Designing a minibinder for a cyanobacterial DUF4168 domain-containing protein

The starting design is a 70-residue binder that rests mainly its first and third helices against the target, a DUF4168 domain-containing protein from Cyanophyceae.

Target: MLKKILTSGIICAALTIASLPAQAQTQPTAPSDAPASGAPASGQSSDVSAQEVQQFADALKQMRSIHESAQTQANQIIEAKGLPIPRFNEILQSRPRAQAGTDQPNAPVALSTPVSEQEQQQFDQALTEITQLQQTTEQRMEQAITTTGLEVPRFNQIFSIARQDQTLKQRIEQVLQN

Starting design: SYPFLLIMIRRIRNRVKKVLKKKKKGELEEIAELLEALEDFMENPGADDEDAQLLAAVIVFVLRQLLKRQ

Here is the predicted structure of the unmutated complex.
């Protein structure tokens, strides 16, 4: 849902361009609509300075790199235990989301072969190490934020505003494209 | 799929559901709905998008920070 909100703006714009009626006239580009100011909300675009937008965007770029590294390291952990990545994913996706005691499990992805005792041990060992990787990755993301000059609570506040405020979201996306 | 991110999402969702069973909080219910939708999205092929990956990673990070304040 939140992914749809942020991505829908981009997808809708692309779909609109592709589905535009033949109104290929020059459009006035005057920004005549000032944002409504009035009721104090939990926050809005004007509460975030241009410097903070830059710092937030810089943090996101570093967090992207950190996340990609974590994905690679997780795959390396799995392979080091002796499981092929496709098999690990098959075992992971065969588990119900609520593993604990559901009486009516949905049929998750079917296994091509039953999980052997050795495969179960390899899977569990990989999960333990990935849990450690999760903790390290979180620390790196915190450091990425503070390196830009933002405090983590402020980063979280800016993110919360961007979920609700399309103007701030667009300001951030514009900086990310640079 | 992406095992690192999916594992993290499932773990946070389970923590939020445990807290909701003991205390009813409207904000946590909205977070639980968001996590369920995110987990469903991550199980679909559209999750290969790099912007979607970053968004999911940031959501997970922020939610972990919020849960630490409990």
């Amino acid at each position: 849902m939140l992914k749809k909100i942020l991505t829908s703006g981009i997808i809708c714009a692309a779909l609109t361009i592709a589905s535009l009626p033949a109104q290929a006239q020059t459009q006035p580009t005057a920004p005549s609509d000032a944002p409504a100011s009035g009721a104090p909300a939990s926050g809005q675009s004007s509460d975030v300075s241009a410097q903070e937008v830059q710092q937030f965007a810089d943090a996101l770029k570093q967090m992207r790199s950190i996340h990609e590294s974590a994905q690679t390291q997780a795959n390396q952990i799995i392979e080091a235990k002796g499981l092929p990545i496709p098999r690990f994913n098959e075992i992971l996706q065969s588990r119900p989301r609520a593993q604990a005691g559901t009486d009516q499990p949905n049929a998750p992805v079917a296994l091509s072969t039953p999980v052997s005792e050795q495969e179960q041990q390899q899977f569990d060992q990989a999960l333990t190490e990935i849990t450690q990787l999760q903790q390290t990755t979180e620390q790196r993301m915190e450091q990425a934020i503070t390196t830009t000059g933002l405090e983590v609570p402020r980063f979280n506040q800016i993110f919360s505003i961007a979920r609700q405020d399309q103007t701030l979201k667009q300001r951030i996306e514009q900086v990310l494209q640079n | 799929s992406y095992p690192f991110l999916l594992i993290m999402i499932r773990r946070i969702r389970n923590r939020v559901k445990k807290v909701l069973k003991k205390k009813k909080k409207g904000e946590l219910e909205e977070i639980a709905e968001l996590l369920e939708a995110l987990e469903d999205f991550m199980e679909n092929p559209g999750a290969d998008d790099e912007d979607a990956q970053l968004l999911a990673a940031v959501i997970v990070f922020v939610l972990r920070q919020l849960l630490k304040r409990q």

On helix 1, binder Phe4 lies among target Ala70, Gln71, Ala74, Leu133, Gln134 and Thr137. On helix 3, binder Leu54 meets target Met63 and Arg64, and binder Phe61 sits among target Met63, Met141, Ile145 and Phe155. Helix 2 reaches target Arg97 through acidic side chains.

Every structure and outcome here is a computed prediction, untested by experiment. Each candidate makes a few swaps in the best binder so far, the incumbent, and is compared with it.

What do L5M and L54V do to the starting design?

Result: Predicted binding is essentially unchanged. On helix 1, methionine keeps leucine's contact with target His67. On helix 3, the shorter valine still touches target Arg64 but no longer Met63, a loss that seems tolerable.

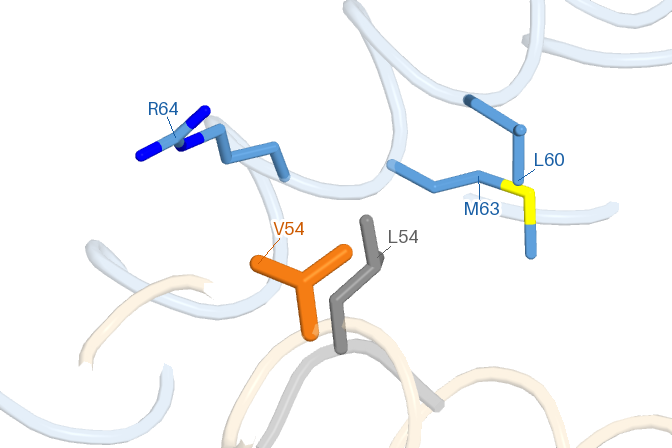
L54V beside target Leu60, Met63 and Arg64, with the old side chain gray, the new one orange and target residues blue. The close-ups each come from a single predicted structure, whose polar contacts are dashed; the discussion ignores those that don't recur across predictions.

How does helix 3 respond to I59K and Q65N?

Result: Predicted binding stays about level. Binder Lys59 rests on target Phe159 as isoleucine did, presumably through its hydrocarbon stem. The shorter Asn65 gives up glutamine's hydrogen bonds to target Glu138 and Glu142, which suggests they are dispensable here.

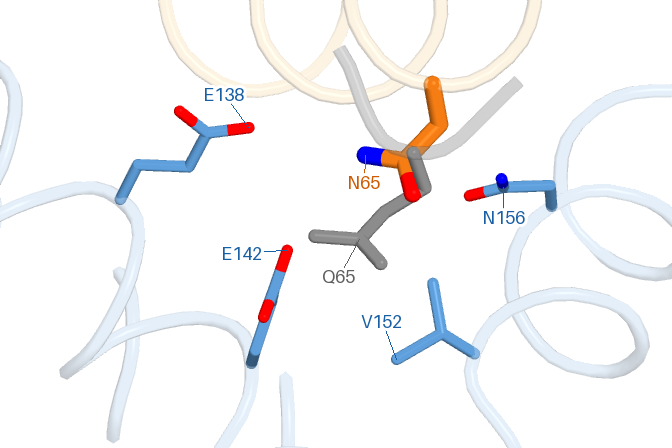
Q65N near target Glu138, Glu142, Val152 and Asn156.

What happens with P3A and F4D at the start of helix 1?

Result: There is no real change in predicted binding. Binder Ala3 keeps target Phe88 but loses Ile78. Asp4 trades the ring's broad packing for a backbone hydrogen bond with target Gln134. The binder shifts, and the contacts do not explain why the lost packing costs so little.

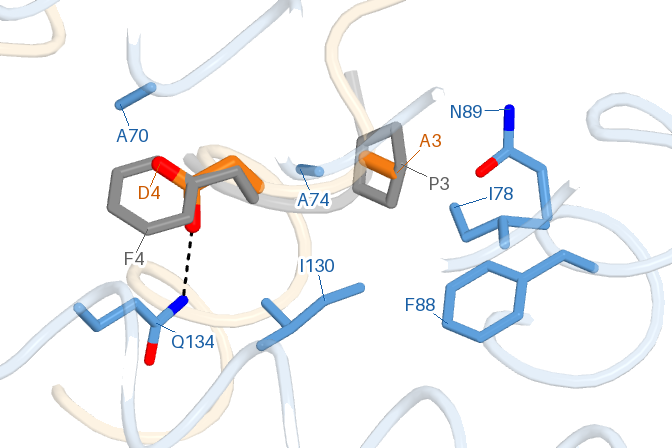
F4D and P3A with target Ala70, Ala74, Ile78, Phe88 and Gln134.

What follows from Q53E and V62A on helix 3?

Result: The candidate is predicted to bind about as well as the incumbent. Binder Glu53 keeps glutamine's hydrogen bond to target His67 but drops the one to Gln71. The smaller Ala62 still touches target Phe159, though not Asn156. Neither lost contact appears essential.

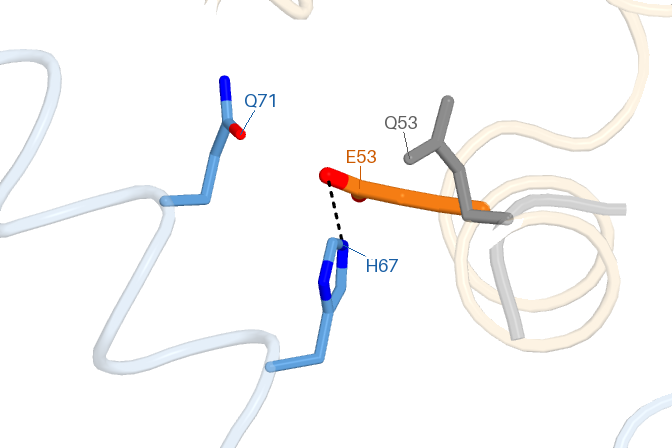
Q53E beside target His67 and Gln71.

How do F4H, R13H and F41Y fare together?

Result: Predicted binding is again unchanged. Binder His4 retains much of the phenylalanine packing and forms a backbone hydrogen bond with target Gln134, but loses Gln71 and Thr137. His13 lets go of target Arg97, and position 41 on helix 2 hardly meets the target with either ring.

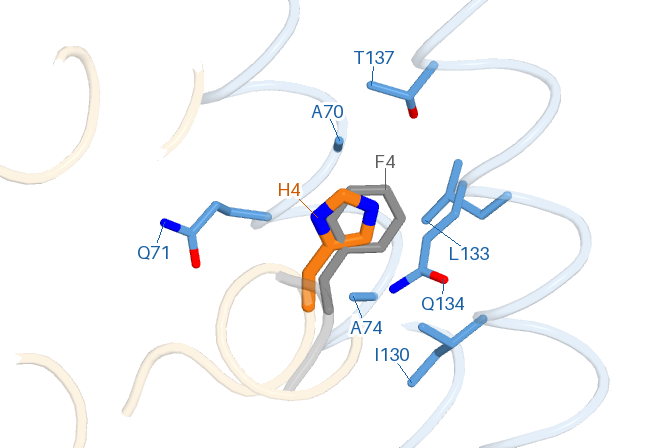
F4H among target Ala70, Gln71, Ala74, Leu133, Gln134 and Thr137.

What comes of F41D and V58M?

Result: Predicted binding is reduced, and the starting design remains the incumbent. Binder Met58 keeps valine's contacts with target Phe155 and Phe159 and adds Leu60, while Asp41 only grazes the target. The binder moves, losing contacts with target Met63 and Gln71. Methionine may crowd helix 3, or aspartate may unsettle helix 2; this pair cannot tell us which.

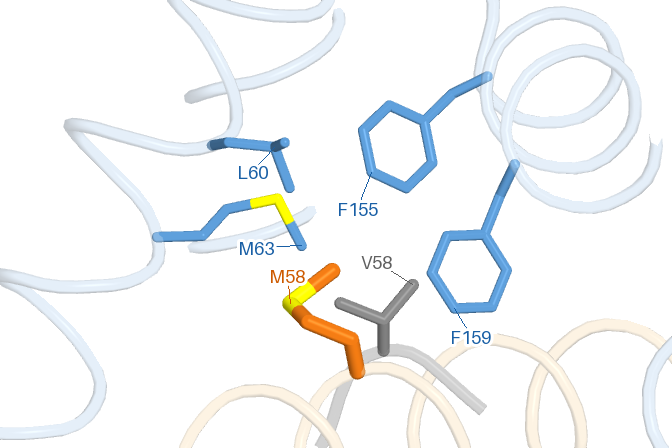
V58M with target Leu60, Met63, Phe155 and Phe159.

What is the effect of F4Y and L54F?

Result: Predicted binding is improved, and both swaps pass into the new incumbent. Binder Tyr4 keeps most of the old ring's packing, reaches target His67, and forms a hydrogen bond to Thr137 and a backbone one with Gln134. Phe54 extends leucine's contacts to target Leu60 and His67. Tyrosine plausibly suits a site mixing nonpolar and polar groups, but this candidate alone cannot divide the credit.

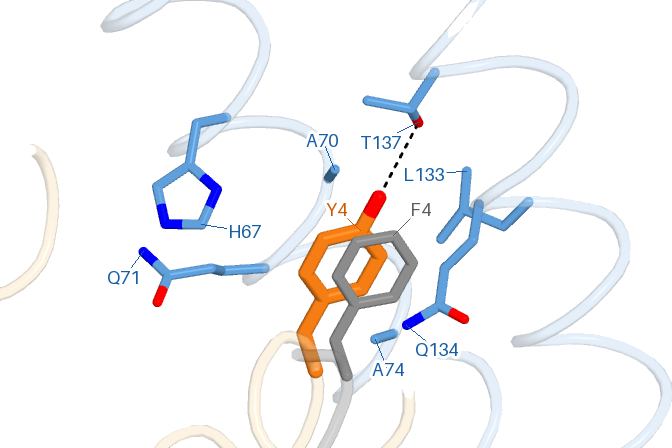
F4Y among target His67, Ala70, Gln71, Ala74, Leu133, Gln134 and Thr137.

Where do E27K, L34R and E50M lead?

Result: Predicted binding holds steady, so the swaps are dropped. Binder position 27 stays clear of the target. Arg34, on helix 2, leaves target Ile10 for Pro21 and comes near the like-charged Arg163. Met50, on helix 3, removes an acid from beside target Glu68. Relieving one repulsion while creating another may even out.

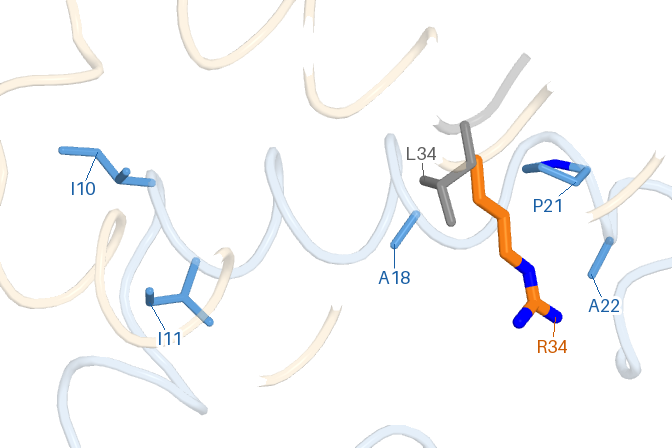
L34R near target Ile10, Ile11, Ala18, Pro21 and Ala22.

What do P3K, L34F and F61S bring?

Result: The candidate is predicted to bind far worse, and cannot be placed reliably on the target. Binder Pro3 had touched target Phe88 and Asn89, Leu34 had touched Ile10, and Phe61 had filled the pocket around Met141. Replacing that ring with small, polar serine is the likeliest cause, though there are no trustworthy new contacts to examine.

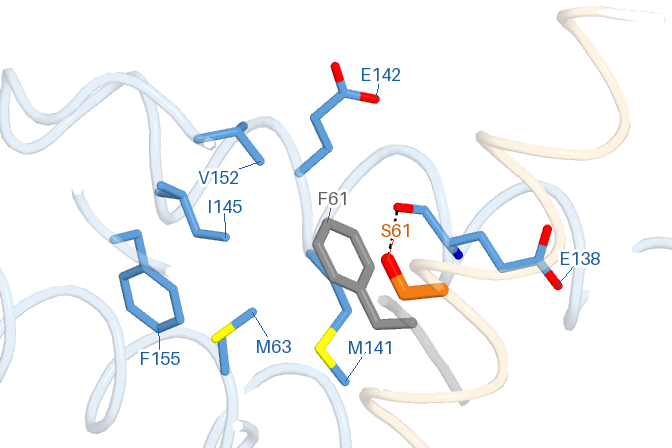
F61S with target Met63, Glu138, Met141, Glu142, Ile145, Val152 and Phe155.

How does helix 1 take Y4H and L6Q?

Result: Predicted binding is reduced. Binder His4 loses tyrosine's hydrogen bond to target Thr137 and its packing against His67, Ala70 and Gln71. Gln6 stays on target Leu92 and adds a hydrogen bond to Gln93. Histidine was tolerated in place of phenylalanine, so it may simply lack what tyrosine adds, although the polar swap at position 6 could also contribute.

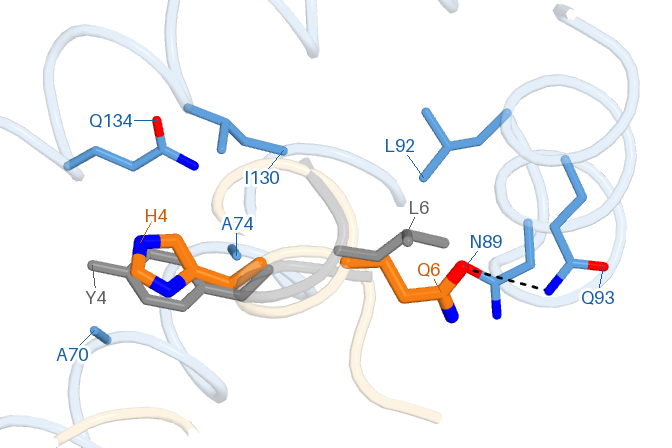
Y4H and L6Q with target Ala70, Ala74, Leu92, Gln93 and Gln134.

What happens when helix 2 receives E30N and E39K?

Result: Predicted binding is little different. Binder Asn30 just brushes target Ser160, where glutamate had no lasting contact. Lys39 loses glutamate's contact with target Arg97, as might be expected between positive charges. That contact seems to matter little.

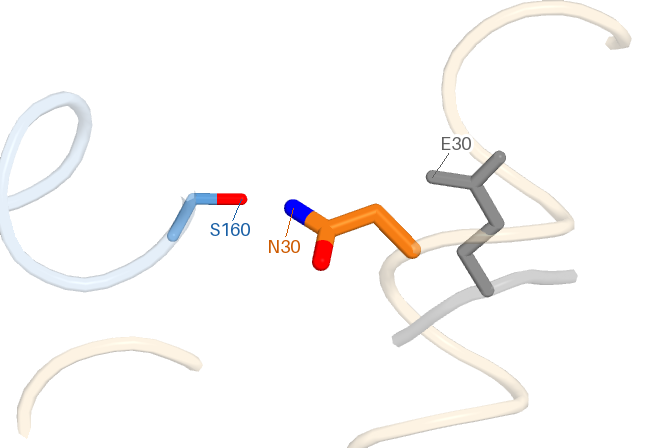
E30N near target Ser160, with the old binder laid onto the new pose.

What do R10L, F61H and Q65K do in combination?

Result: Predicted binding falls. On helix 1, Leu10 touches target Leu92 but cannot make arginine's hydrogen bond to its backbone. Binder His61 keeps target Met63, Met141 and Ile145 while losing Glu138, Glu142, Val152 and Phe155. Lys65 turns hydrogen bonds with those glutamates into salt bridges, which apparently cannot make up for the losses, including a less completely filled pocket.

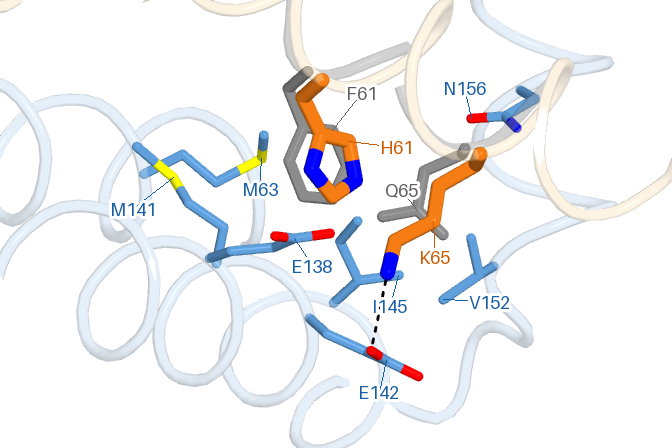
F61H and Q65K with target Met63, Glu138, Met141, Glu142, Ile145 and Val152.

What about E30D together with F54L?

Result: Predicted binding is about the same, and the incumbent stays. Binder Asp30 picks up target Ile17. Leu54 gives up the ring's contacts with target Leu60 and His67, while binder Gln53 regains hydrogen bonds to His67 and Gln71. This points to Tyr4 as the main source of the earlier gain, unless Asp30 is masking a loss.

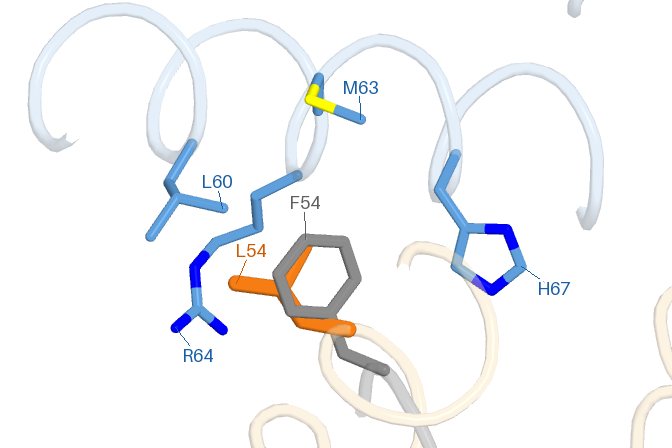
F54L beside target Leu60, Met63, Arg64 and His67.

How do F54Q, L63G and Q65K play out on helix 3?

Result: This candidate is predicted to bind worse. Binder Gln54 hydrogen-bonds to the backbone of target Leu60 and Arg64 but loses the packing on Leu60, Met63 and His67. Lys65 again forms salt bridges with target Glu138 and Glu142. Binder position 63 has no stable target contact before or after, yet glycine could loosen the helix. Binder Tyr4 also loses its hydrogen bonds, so several causes are possible.

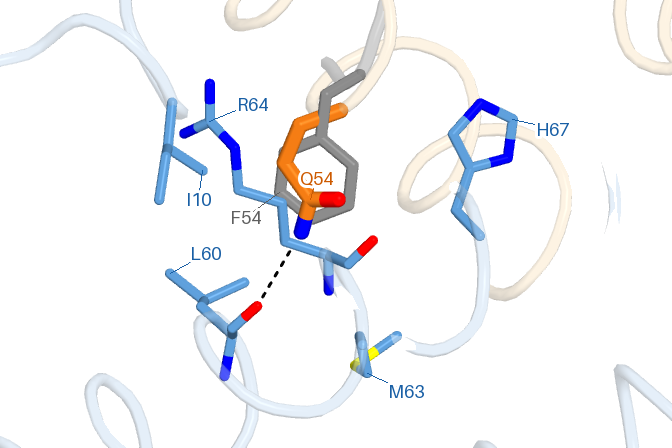
F54Q with target Ile10, Leu60, Met63, Arg64 and His67.

What is the outcome of Y4F, L6R and F54L?

Result: Predicted binding is reduced. Binder Phe4 packs broadly but has no hydroxyl to offer target Thr137. Arg6 still touches target Leu92, and Leu54 keeps only Arg64. Since F54L was tolerated alongside Tyr4, suspicion falls on the missing hydroxyl or the new charge at position 6.

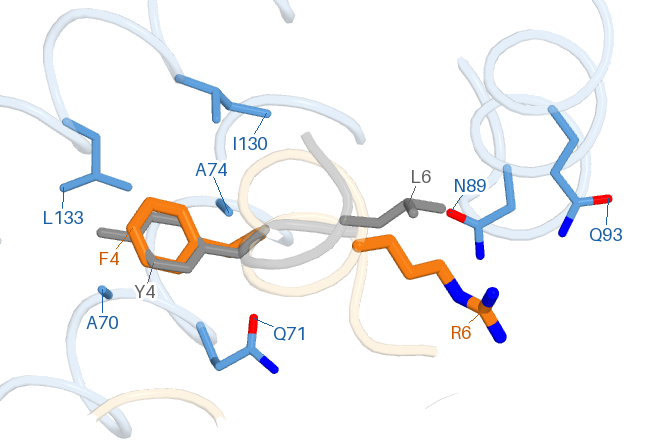
Y4F and L6R with target Ala70, Gln71, Ala74, Gln93, Ile130 and Leu133.

What results from L6Y, A57F and F61L?

Result: Predicted binding drops sharply. Binder Tyr6 adds target Gln93 to its Leu92 contact, and Phe57 reaches beyond target His67 to Met141. Leu61, however, keeps only Met141 from the whole pocket. A nonpolar side chain alone seems insufficient there, and the new ring a helical turn away may crowd the site rather than fill it.

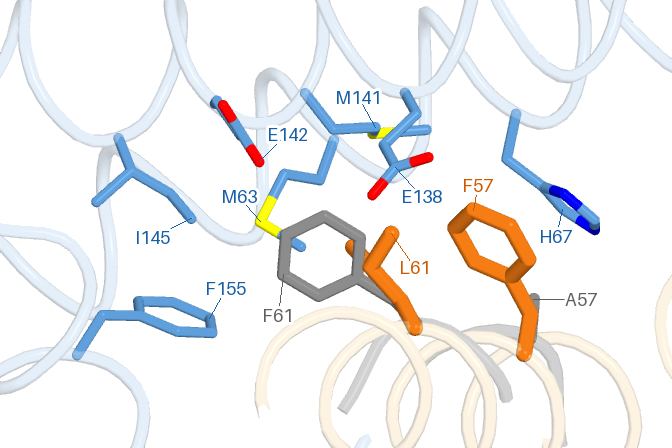
F61L and A57F with target Met63, His67, Met141, Ile145 and Phe155.

How do P3K and Y4M compare with the incumbent?

Result: They are predicted to bind worse. Binder Lys3 keeps target Asn89 but loses proline's contact with Phe88. Met4 still packs against target Ala74, Leu133 and Gln134 and adds Ile130, but loses His67, Ala70, Gln71 and the hydrogen bond to Thr137. Flexible chains may fit here less snugly than the two rings.

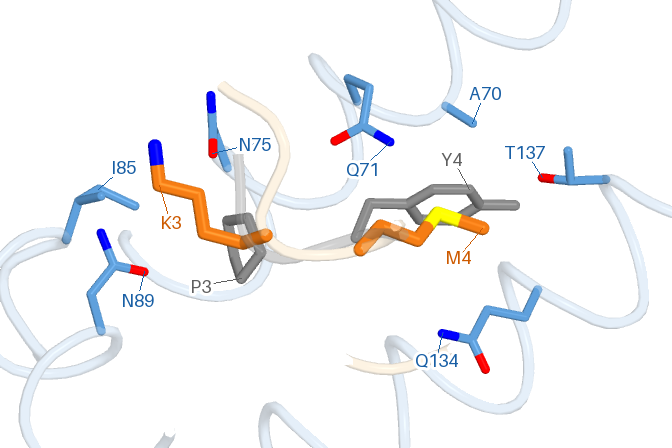
Y4M and P3K with target Ala70, Gln71, Asn89, Gln134 and Thr137.

What do R13A, R15E and E36K change?

Result: Predicted binding is improved, and this candidate becomes the incumbent. None of the new side chains holds a target contact. On helix 1, Arg13 had only grazed target Arg97 and Ala98, and Arg15 had no steady partner; on helix 2, Glu36 had brushed target Ala100. The binder shifts, settling its Pro3 against target Asn75, Ile78 and Ile85. Less positive charge near target Arg97 might help, but R13H brought no gain in an earlier combination, and the contacts leave the cause open.

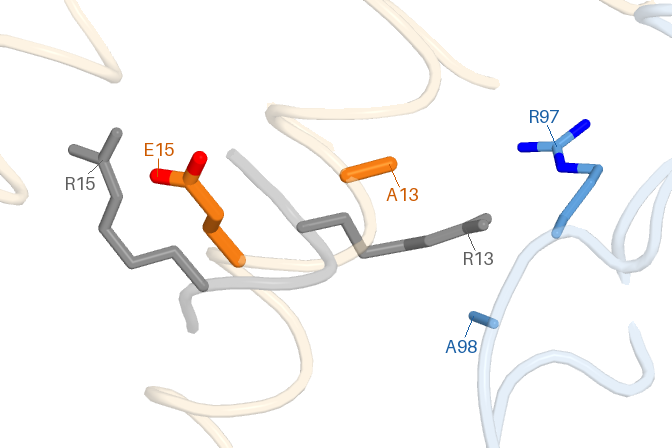
R13A and R15E with target Arg97 and Ala98.

This last incumbent is the best design overall. It carries F4Y, R13A, R15E, E36K and L54F, and is predicted to bind far better than the start, with a confidently modelled interface.

Final design: SYPYLLIMIRRIANEVKKVLKKKKKGELEEIAELLKALEDFMENPGADDEDAQFLAAVIVFVLRQLLKRQ

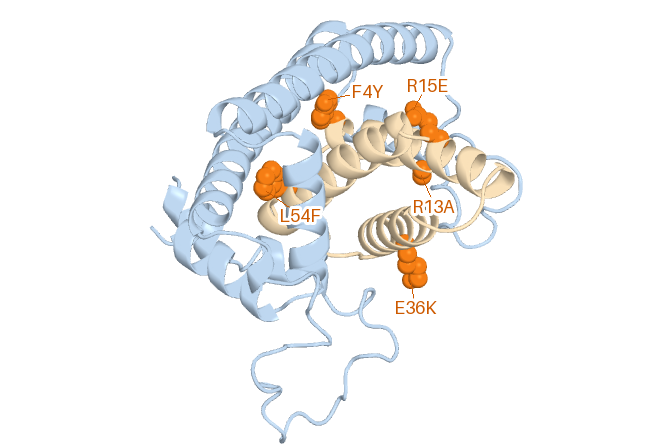
The final complex, with the target pale blue, the binder pale orange and side chains that differ from the start as orange spheres.

For this target, the predictions favor an aromatic anchor on each of helices 1 and 3. Binder Phe61 fills the pocket lined by target Met63, Met141, Ile145, Val152 and Phe155, and every candidate replacing it is predicted to bind worse, though always with other swaps. At binder position 4 they favor tyrosine, between target Ala74, Leu133 and Thr137. Its hydrogen bonds are absent from the final model, so the reason remains uncertain. Position 54 accepts phenylalanine or leucine against target Met63 and Arg64.

Around these anchors, the favored design keeps binder Pro3, Leu6 and Ile7 on the nonpolar patch around target Phe88 and Leu92, and Val58 against target Phe155 and Phe159. Binder Arg64 and Lys68, never varied, pair with the acidic rim at target Glu138 and Glu142. The predictions argue against shrinking Phe61 or replacing Tyr4 and, less clearly, against lysine at positions 3 and 65, replacing Leu6 or putting glycine in helix 3. They give no sign that extra salt bridges can stand in for a well-filled pocket.